User: What chemical problem does this site on a bacterial VOC family protein pose?

Model: A binder has to cover exposed strands where greasy and aromatic side chains sit among lysines and histidines, while also satisfying their polar groups and the neighboring loops. All structures and outcomes here are computed, with no experimental check.

User: These are the target and the starting helical minibinder.

Target: MSALTQGTHHIGLTVSMLEESTAFFTQILGWKEVFRKPSYPAVFVSDGSIMLTLWQVKSNHRMEFDRRSNVGLHHLALGVANEETLQQIHQKIADSGLRIEFPPEDVGDGPSKHMMCYEPSGIRVEFLCKGN

Starting binder: MSEDNRIALRILLRYAETIIQELIGAEEDRAAKRGKKLTKEDKARLRAEFKQEIREYAEKNLLQ

Backbone model:
């Protein structure tokens, strides 16, 4: 039996720094803002392949992102076309001052390469490509 | 209209129904906090409102 689903349609993320998290996707990664609802507030962004819905947390009793103690998202992995693009993303993130967990390195013995960082709301984000 | 705006508009149109349902879901959460449940009539009214908001967003931000 083949898988009954056809990939990810969209993902909703609760974020603590809505405008900064939006800019991470739109200004660093080149995603498009496709809609926003100021009253919630929420912003909707896409790279053409999936949509993320970003929702500003409003509670005073919020939990920070913590892959080790919170059930939920461990990380978000985004595919990138090649190693050149991965290095370009790394440089843009480094220039922005965002926290980098590790810079581009081999996945195991290769040939895939990846890196890991944290977007402004603290969500763990991976970028991964096949190596050359 | 810029190439970036043309791409964003096409994506918005692809996801328009999903965005409407996400917004209705948010309104359901708000109603539930007040001990209320949205009726079918409420959801139909909200759907029409959110469709209009999507059109206005596109006109203001993407079609210029």
């Amino acid at each position: 039996m083949s898988a009954l689903t056809q990939g990810t349609h969209h993902i909703g993320l609760t974020v603590s720094m809505l405008e900064e998290s939006t800019a991470f996707f739109t200004q660093i990664l080149g995603w498009k803002e496709v809609f926003r609802k100021p009253s919630y507030p929420a912003v909707f962004v896409s790279d053409g392949s999936i949509m993320l819905t970003l929702w500003q947390v409003k509670s005073n009793h919020r939990m920070e992102f913590d892959r080790r103690s919170n059930v939920g998202l461990h990380h978000l992995a985004l595919g990138v076309a090649n190693e050149e693009t991965l290095q370009q993303i790394h440089q843009k993130i480094a220039d922005s001052g965002l926290r980098i967990e590790f810079p581009p390195e081999d996945v195991g013995d290769g040939p895939s390469k990846h890196m890991m960082c944290y977007e402004p709301s603290g969500i763990r984000v991976e970028f991964l490509c096949k190596g050359n | 209209m810029s190439e970036d705006n043309r791409i964003a508009l096409r994506i918005l149109l692809r996801y328009a129904e999903t965005i409407i349902q996400e917004l209705i879901g948010a309104e359901e959460d708000r109603a539930a906090k007040r001990g209320k449940k949205l009726t079918k009539e409420d959801k139909a009214r909200l759907r029409a409102e959110f469709k209009q908001e999507i059109r206005e967003y596109a006109e203001k931000n993407l079609l210029q």

Binder L12 touches target V34, and binder E53 forms a salt bridge with target K37. What's L12A/E53K likely to do to binding?

Model: Likely diminish it greatly. A12 still reaches V34, but K53 shifts to target F35, and the binder's hydrogen bonds to target Y40 disappear. Placing a positive charge near K37 may contribute.

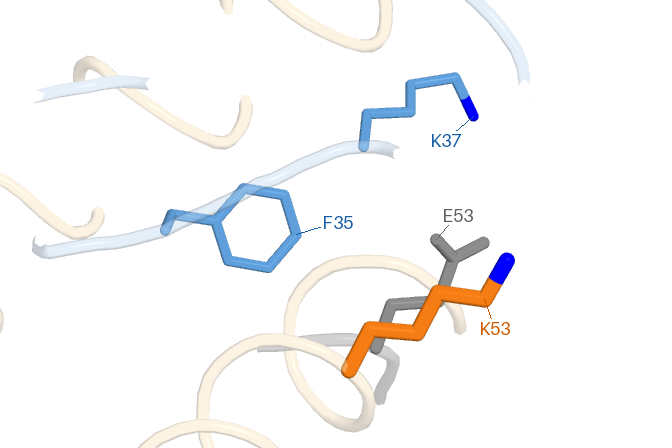
E53K near target F35 and K37, with the old side chain gray, the new one orange and target residues blue. Throughout, dashed lines are the polar contacts of just the one model drawn; the text goes by what most predictions agree on, which may be fewer bonds.

User: Binder A8 rests against target K32. What's your verdict on A8Q/E53R, which also replaces K37's partner: help, hindrance or neither?

Model: A major predicted hindrance. The binder has no reliable placement, so contacts can't explain it, though charge reversal at 53 is again a suspect.

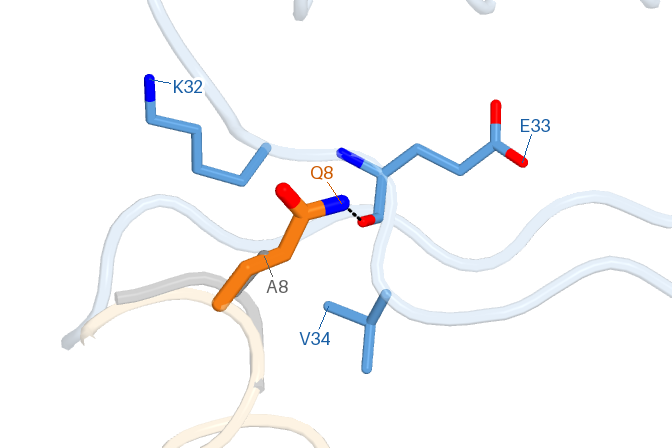
A8Q near target K32, E33 and V34.

User: Binder D4 and E53 pair with target K32 and K37. What happens with D4E/E53D?

Model: Predicted binding is roughly unchanged. E4 touches K32 without a salt bridge, while D53 keeps the bridge to K37. Charge may matter more than length at 53.

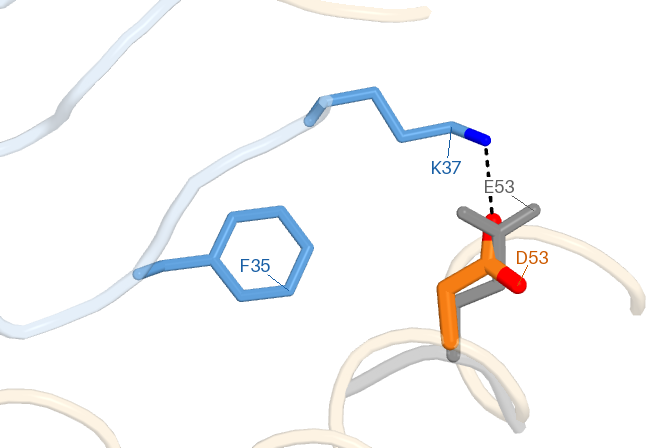
E53D near target F35 and K37.

User: Binder T18 touches target H9, H10 and M51, and A26 touches Y40 and W55. Would T18H/A26M lose grip?

Model: Yes, its predicted grip loosens sharply. H18 hydrogen-bonds to H10 but leaves M51, and M26 leaves W55. Either larger side chain may fit poorly.

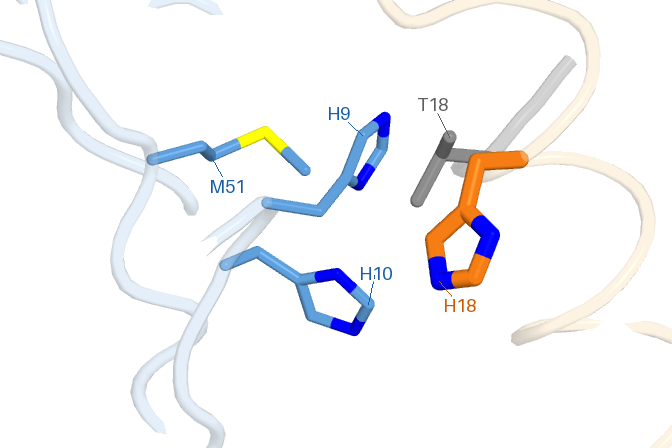
T18H near target H9, H10 and M51.

User: Binder I7 and A8 both contact target K32. What's I7L/A8I likely to do?

Model: Likely nothing. Both keep K32, and I8 adds target V34, but binder L12 loses V34. The extra bulk seems merely to redistribute contacts.

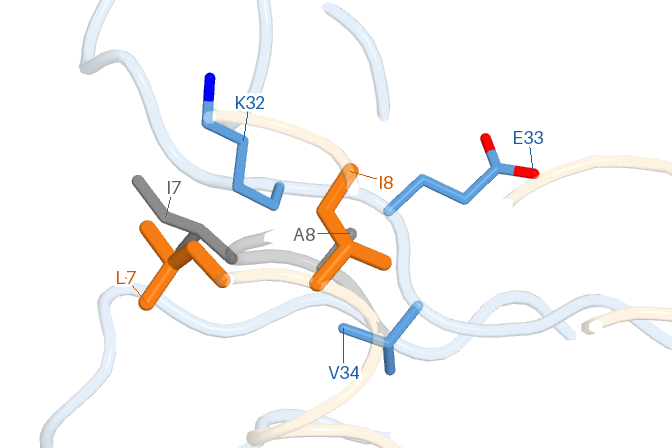
A8I and I7L near target K32, E33 and V34.

User: Binder L23 touches target F35, K37 and Y40, with a backbone hydrogen bond to Y40. Binder F50 lies against K37. Your verdict on L23I/F50Y?

Model: A predicted hindrance. I23 trades Y40 for target F44, and Y50 only grazes K37. Isoleucine's earlier branching may suit this spot less well.

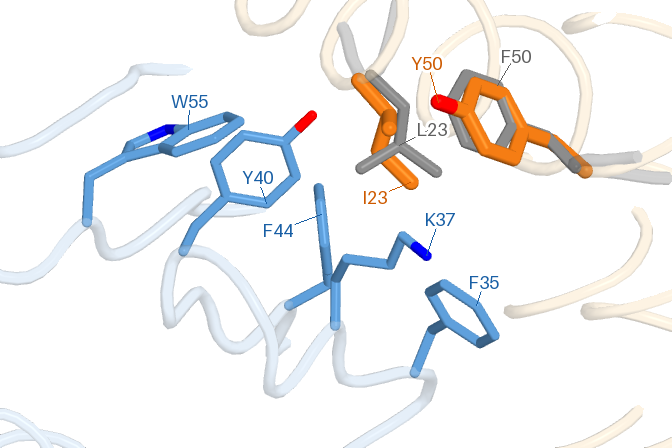
L23I and F50Y near target F35, K37, Y40, F44 and W55.

User: Binder F50 meets target K37, and I54 meets F35. What happens with F50L/I54R?

Model: Predicted binding gets weaker. L50 hardly reaches K37, while R54 still contacts F35. A positive charge beside an aromatic patch and a lysine may be unwelcome.

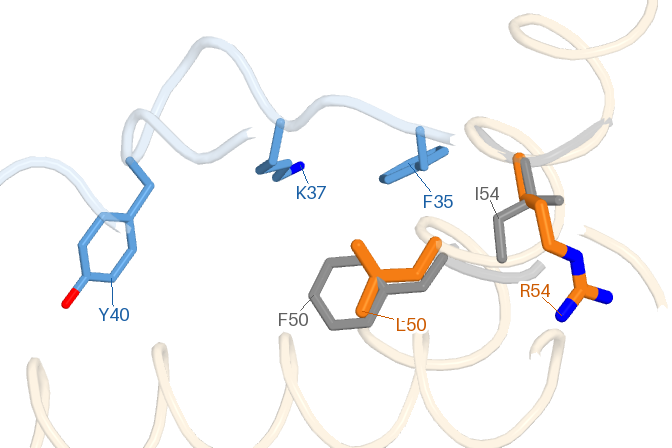
F50L and I54R near target F35, K37 and Y40.

User: Returning to the binder pair flanking target K37, would L23I/F50W lose grip?

Model: Yes, substantially, in the prediction. W50 reaches target F35 and K37, but I23 keeps only K37. Binder E53 loses its salt bridge as E27 abandons Y40 for K37. Since L23I accompanies both, tryptophan appears more disruptive than tyrosine.

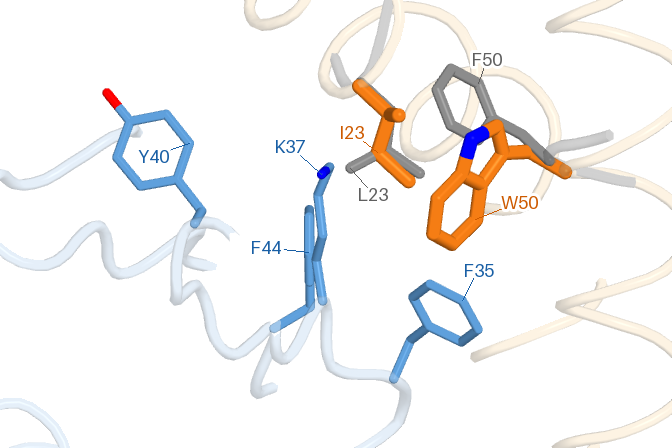
L23I and F50W near target F35, K37, Y40 and F44.

User: Binder Y15 touches target H9 and M51 and hydrogen-bonds to their backbones. Binder K33 has no steady partner. What's Y15F/K33E likely to do?

Model: Likely enhance it, making this the best design so far. F15 gives up those hydrogen bonds but adds target I50, and binder R14 gains a bond to target S49's backbone. The site may prefer a nonpolar ring, although the charge change at binder 33 could contribute without direct contact.

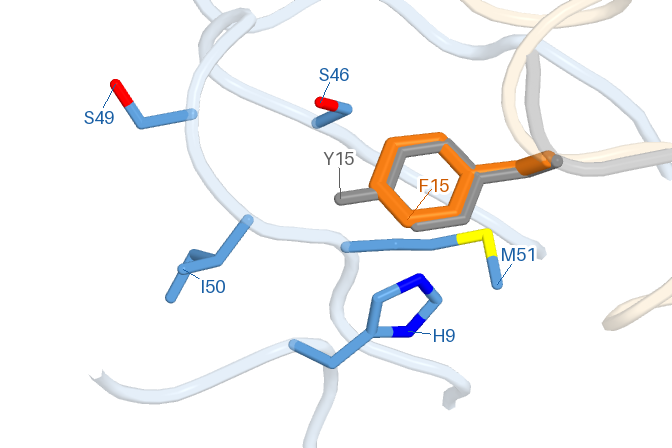
Y15F near target H9, S46, S49, I50 and M51.

User: Binder Y57 hydrogen-bonds to target E33 and touches V34 and F35, while E53 pairs with K37. Building on Y15F/K33E, your verdict on E53Q/Y57E?

Model: A predicted hindrance. Q53 offers K37 a hydrogen bond instead of a salt bridge, and E57 retains only F35. Losing the charge pair or the ring could each be costly.

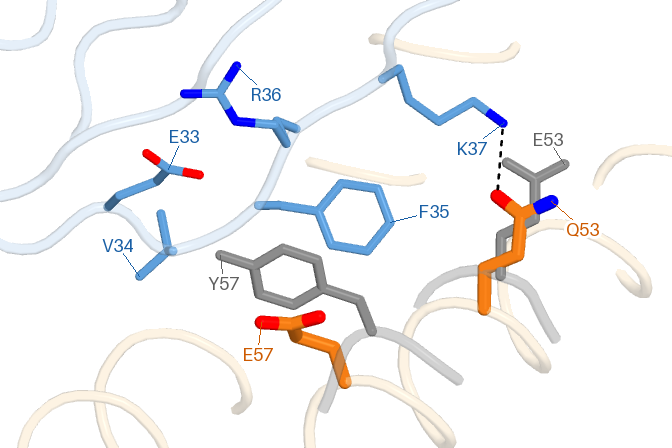
Y57E and E53Q near target E33, V34, F35, R36 and K37.

User: Binder E22 hydrogen-bonds to target H10 and T53 and touches F44 and W55. A26 meets Y40 and W55. What happens with E22L/A26M?

Model: Nothing much, by prediction. L22 keeps only H10, and M26 swaps W55 for K37. The contacts don't explain this tolerance, but it points toward T18H in the earlier loss with A26M.

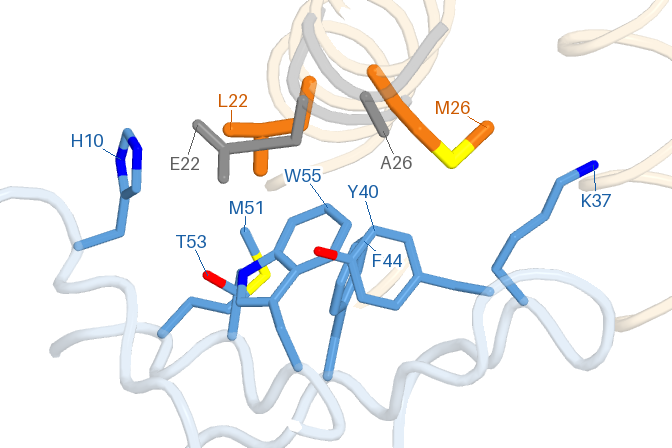
E22L and A26M near target H10, K37, Y40, F44, M51, T53 and W55.

User: Binder A8 now just skims the target, while I11 touches target K32, V34, S46 and G48. Would A8V/I11L lose grip?

Model: No, its predicted grip stays about the same. V8 meets K32, and L11 keeps the same partners, suggesting that similar greasy side chains are interchangeable here.

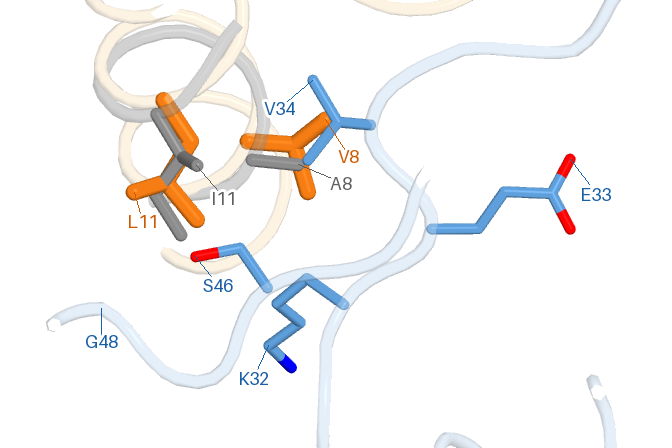
I11L and A8V near target K32, E33, V34, S46 and G48.

User: Binder L23 now contacts target F35, K37, Y40 and F44, and F50 still meets K37. What's L23Y/F50Q likely to do?

Model: Likely diminish it severely. No dependable binding arrangement emerges, leaving the cause uncertain. Tyrosine may be too large for leucine's space.

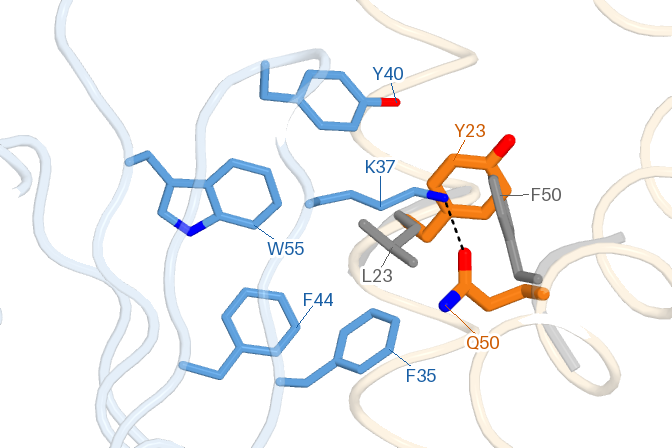
L23Y and F50Q near target F35, K37, Y40, F44 and W55.

User: Binder R30 touches target Y40 and hydrogen-bonds to S39's backbone, and I11 lies over the target's V34 patch. Your verdict on I11L/R30F?

Model: A predicted help, and it becomes the best design so far. L11 keeps K32, V34 and G48 but loses S46. F30 rests against Y40 without the hydrogen bond. Since I11L made little difference alongside A8V, aromatic contact from F30 is a plausible cause, though it isn't isolated.

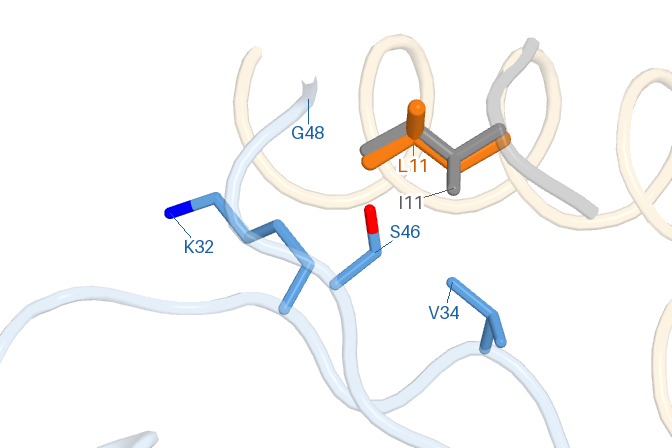
I11L near target K32, V34, S46 and G48.

User: With I11L/R30F added, binder F50 only brushes target K37 and Y40. Y57 bonds to target E33 and touches V34, F35 and R36. What happens with F50H/Y57F?

Model: Predicted binding weakens. H50 remains marginal, F57 loses E33 and R36, and binder L23 leaves F35. The hydroxyl at 57 may matter, or F50 may support its neighbors.

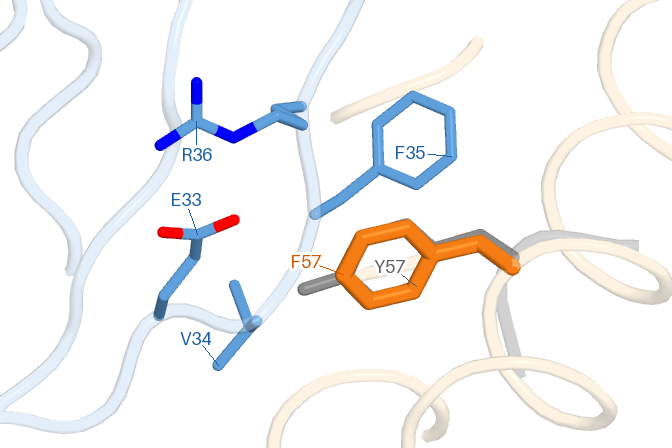
Y57F near target E33, V34, F35 and R36.

User: Binder L12 touches target V34, and L23 sits among target F35, K37, Y40 and F44. Would L12R/L23A lose grip?

Model: Yes, its modelled grip loosens greatly. R12 adds a hydrogen bond to V34's backbone, but A23 keeps only F35, and binder E27 loses its bond to Y40. Alanine probably leaves the space underfilled.

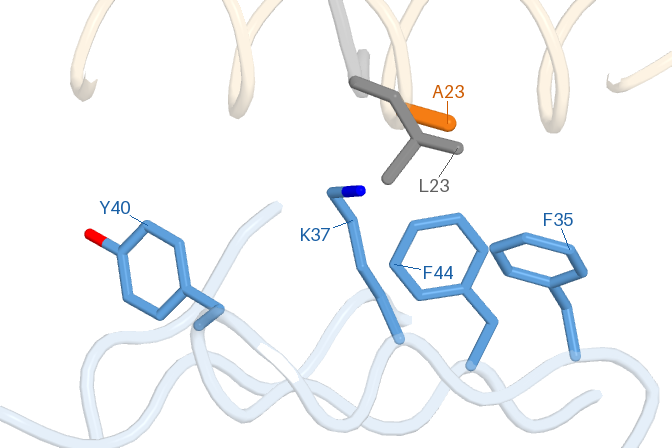
L23A near target F35, K37, Y40 and F44.

User: Which design comes out best overall?

Model: The one carrying I11L/Y15F/R30F/K33E. It is predicted to bind far better than the start, with a confidently modelled interface.

Final binder: MSEDNRIALRLLLRFAETIIQELIGAEEDFAAERGKKLTKEDKARLRAEFKQEIREYAEKNLLQ

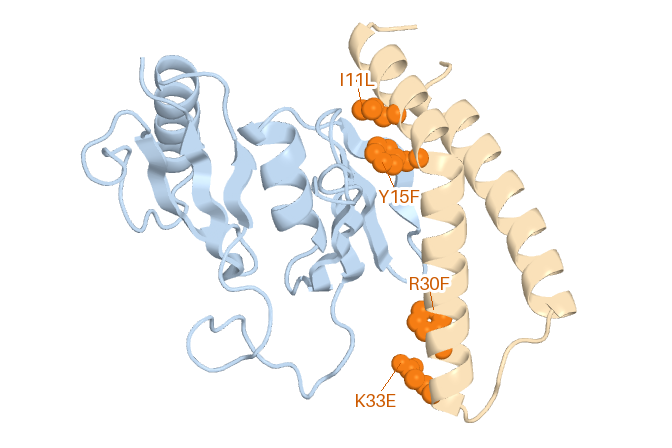
The final complex, with the target pale blue, the binder pale orange and changed side chains as orange spheres.

User: What does this target want from a binder?

Model: The predictions favor a largely nonpolar first helix: binder L11 and L12 over target V34, F15 against H9, I50 and M51, and I19 and L23 against F35 and F44, with F30 beside Y40. Binder R14 bonds to the target's G48 and S49 backbone, and compact T18 fits beside H10.

On the second helix, they favor an acid at binder 53 for target K37, a greasy side chain at 54 for F35, and tyrosine at 57 for target E33. Binder positions 4, 7 and 22 appear more forgiving.

Because edits come in pairs, individual blame is tentative, but the predictions argue against positive charge at binder 53 or 54, histidine at 18, and replacing L23, F50 or Y57.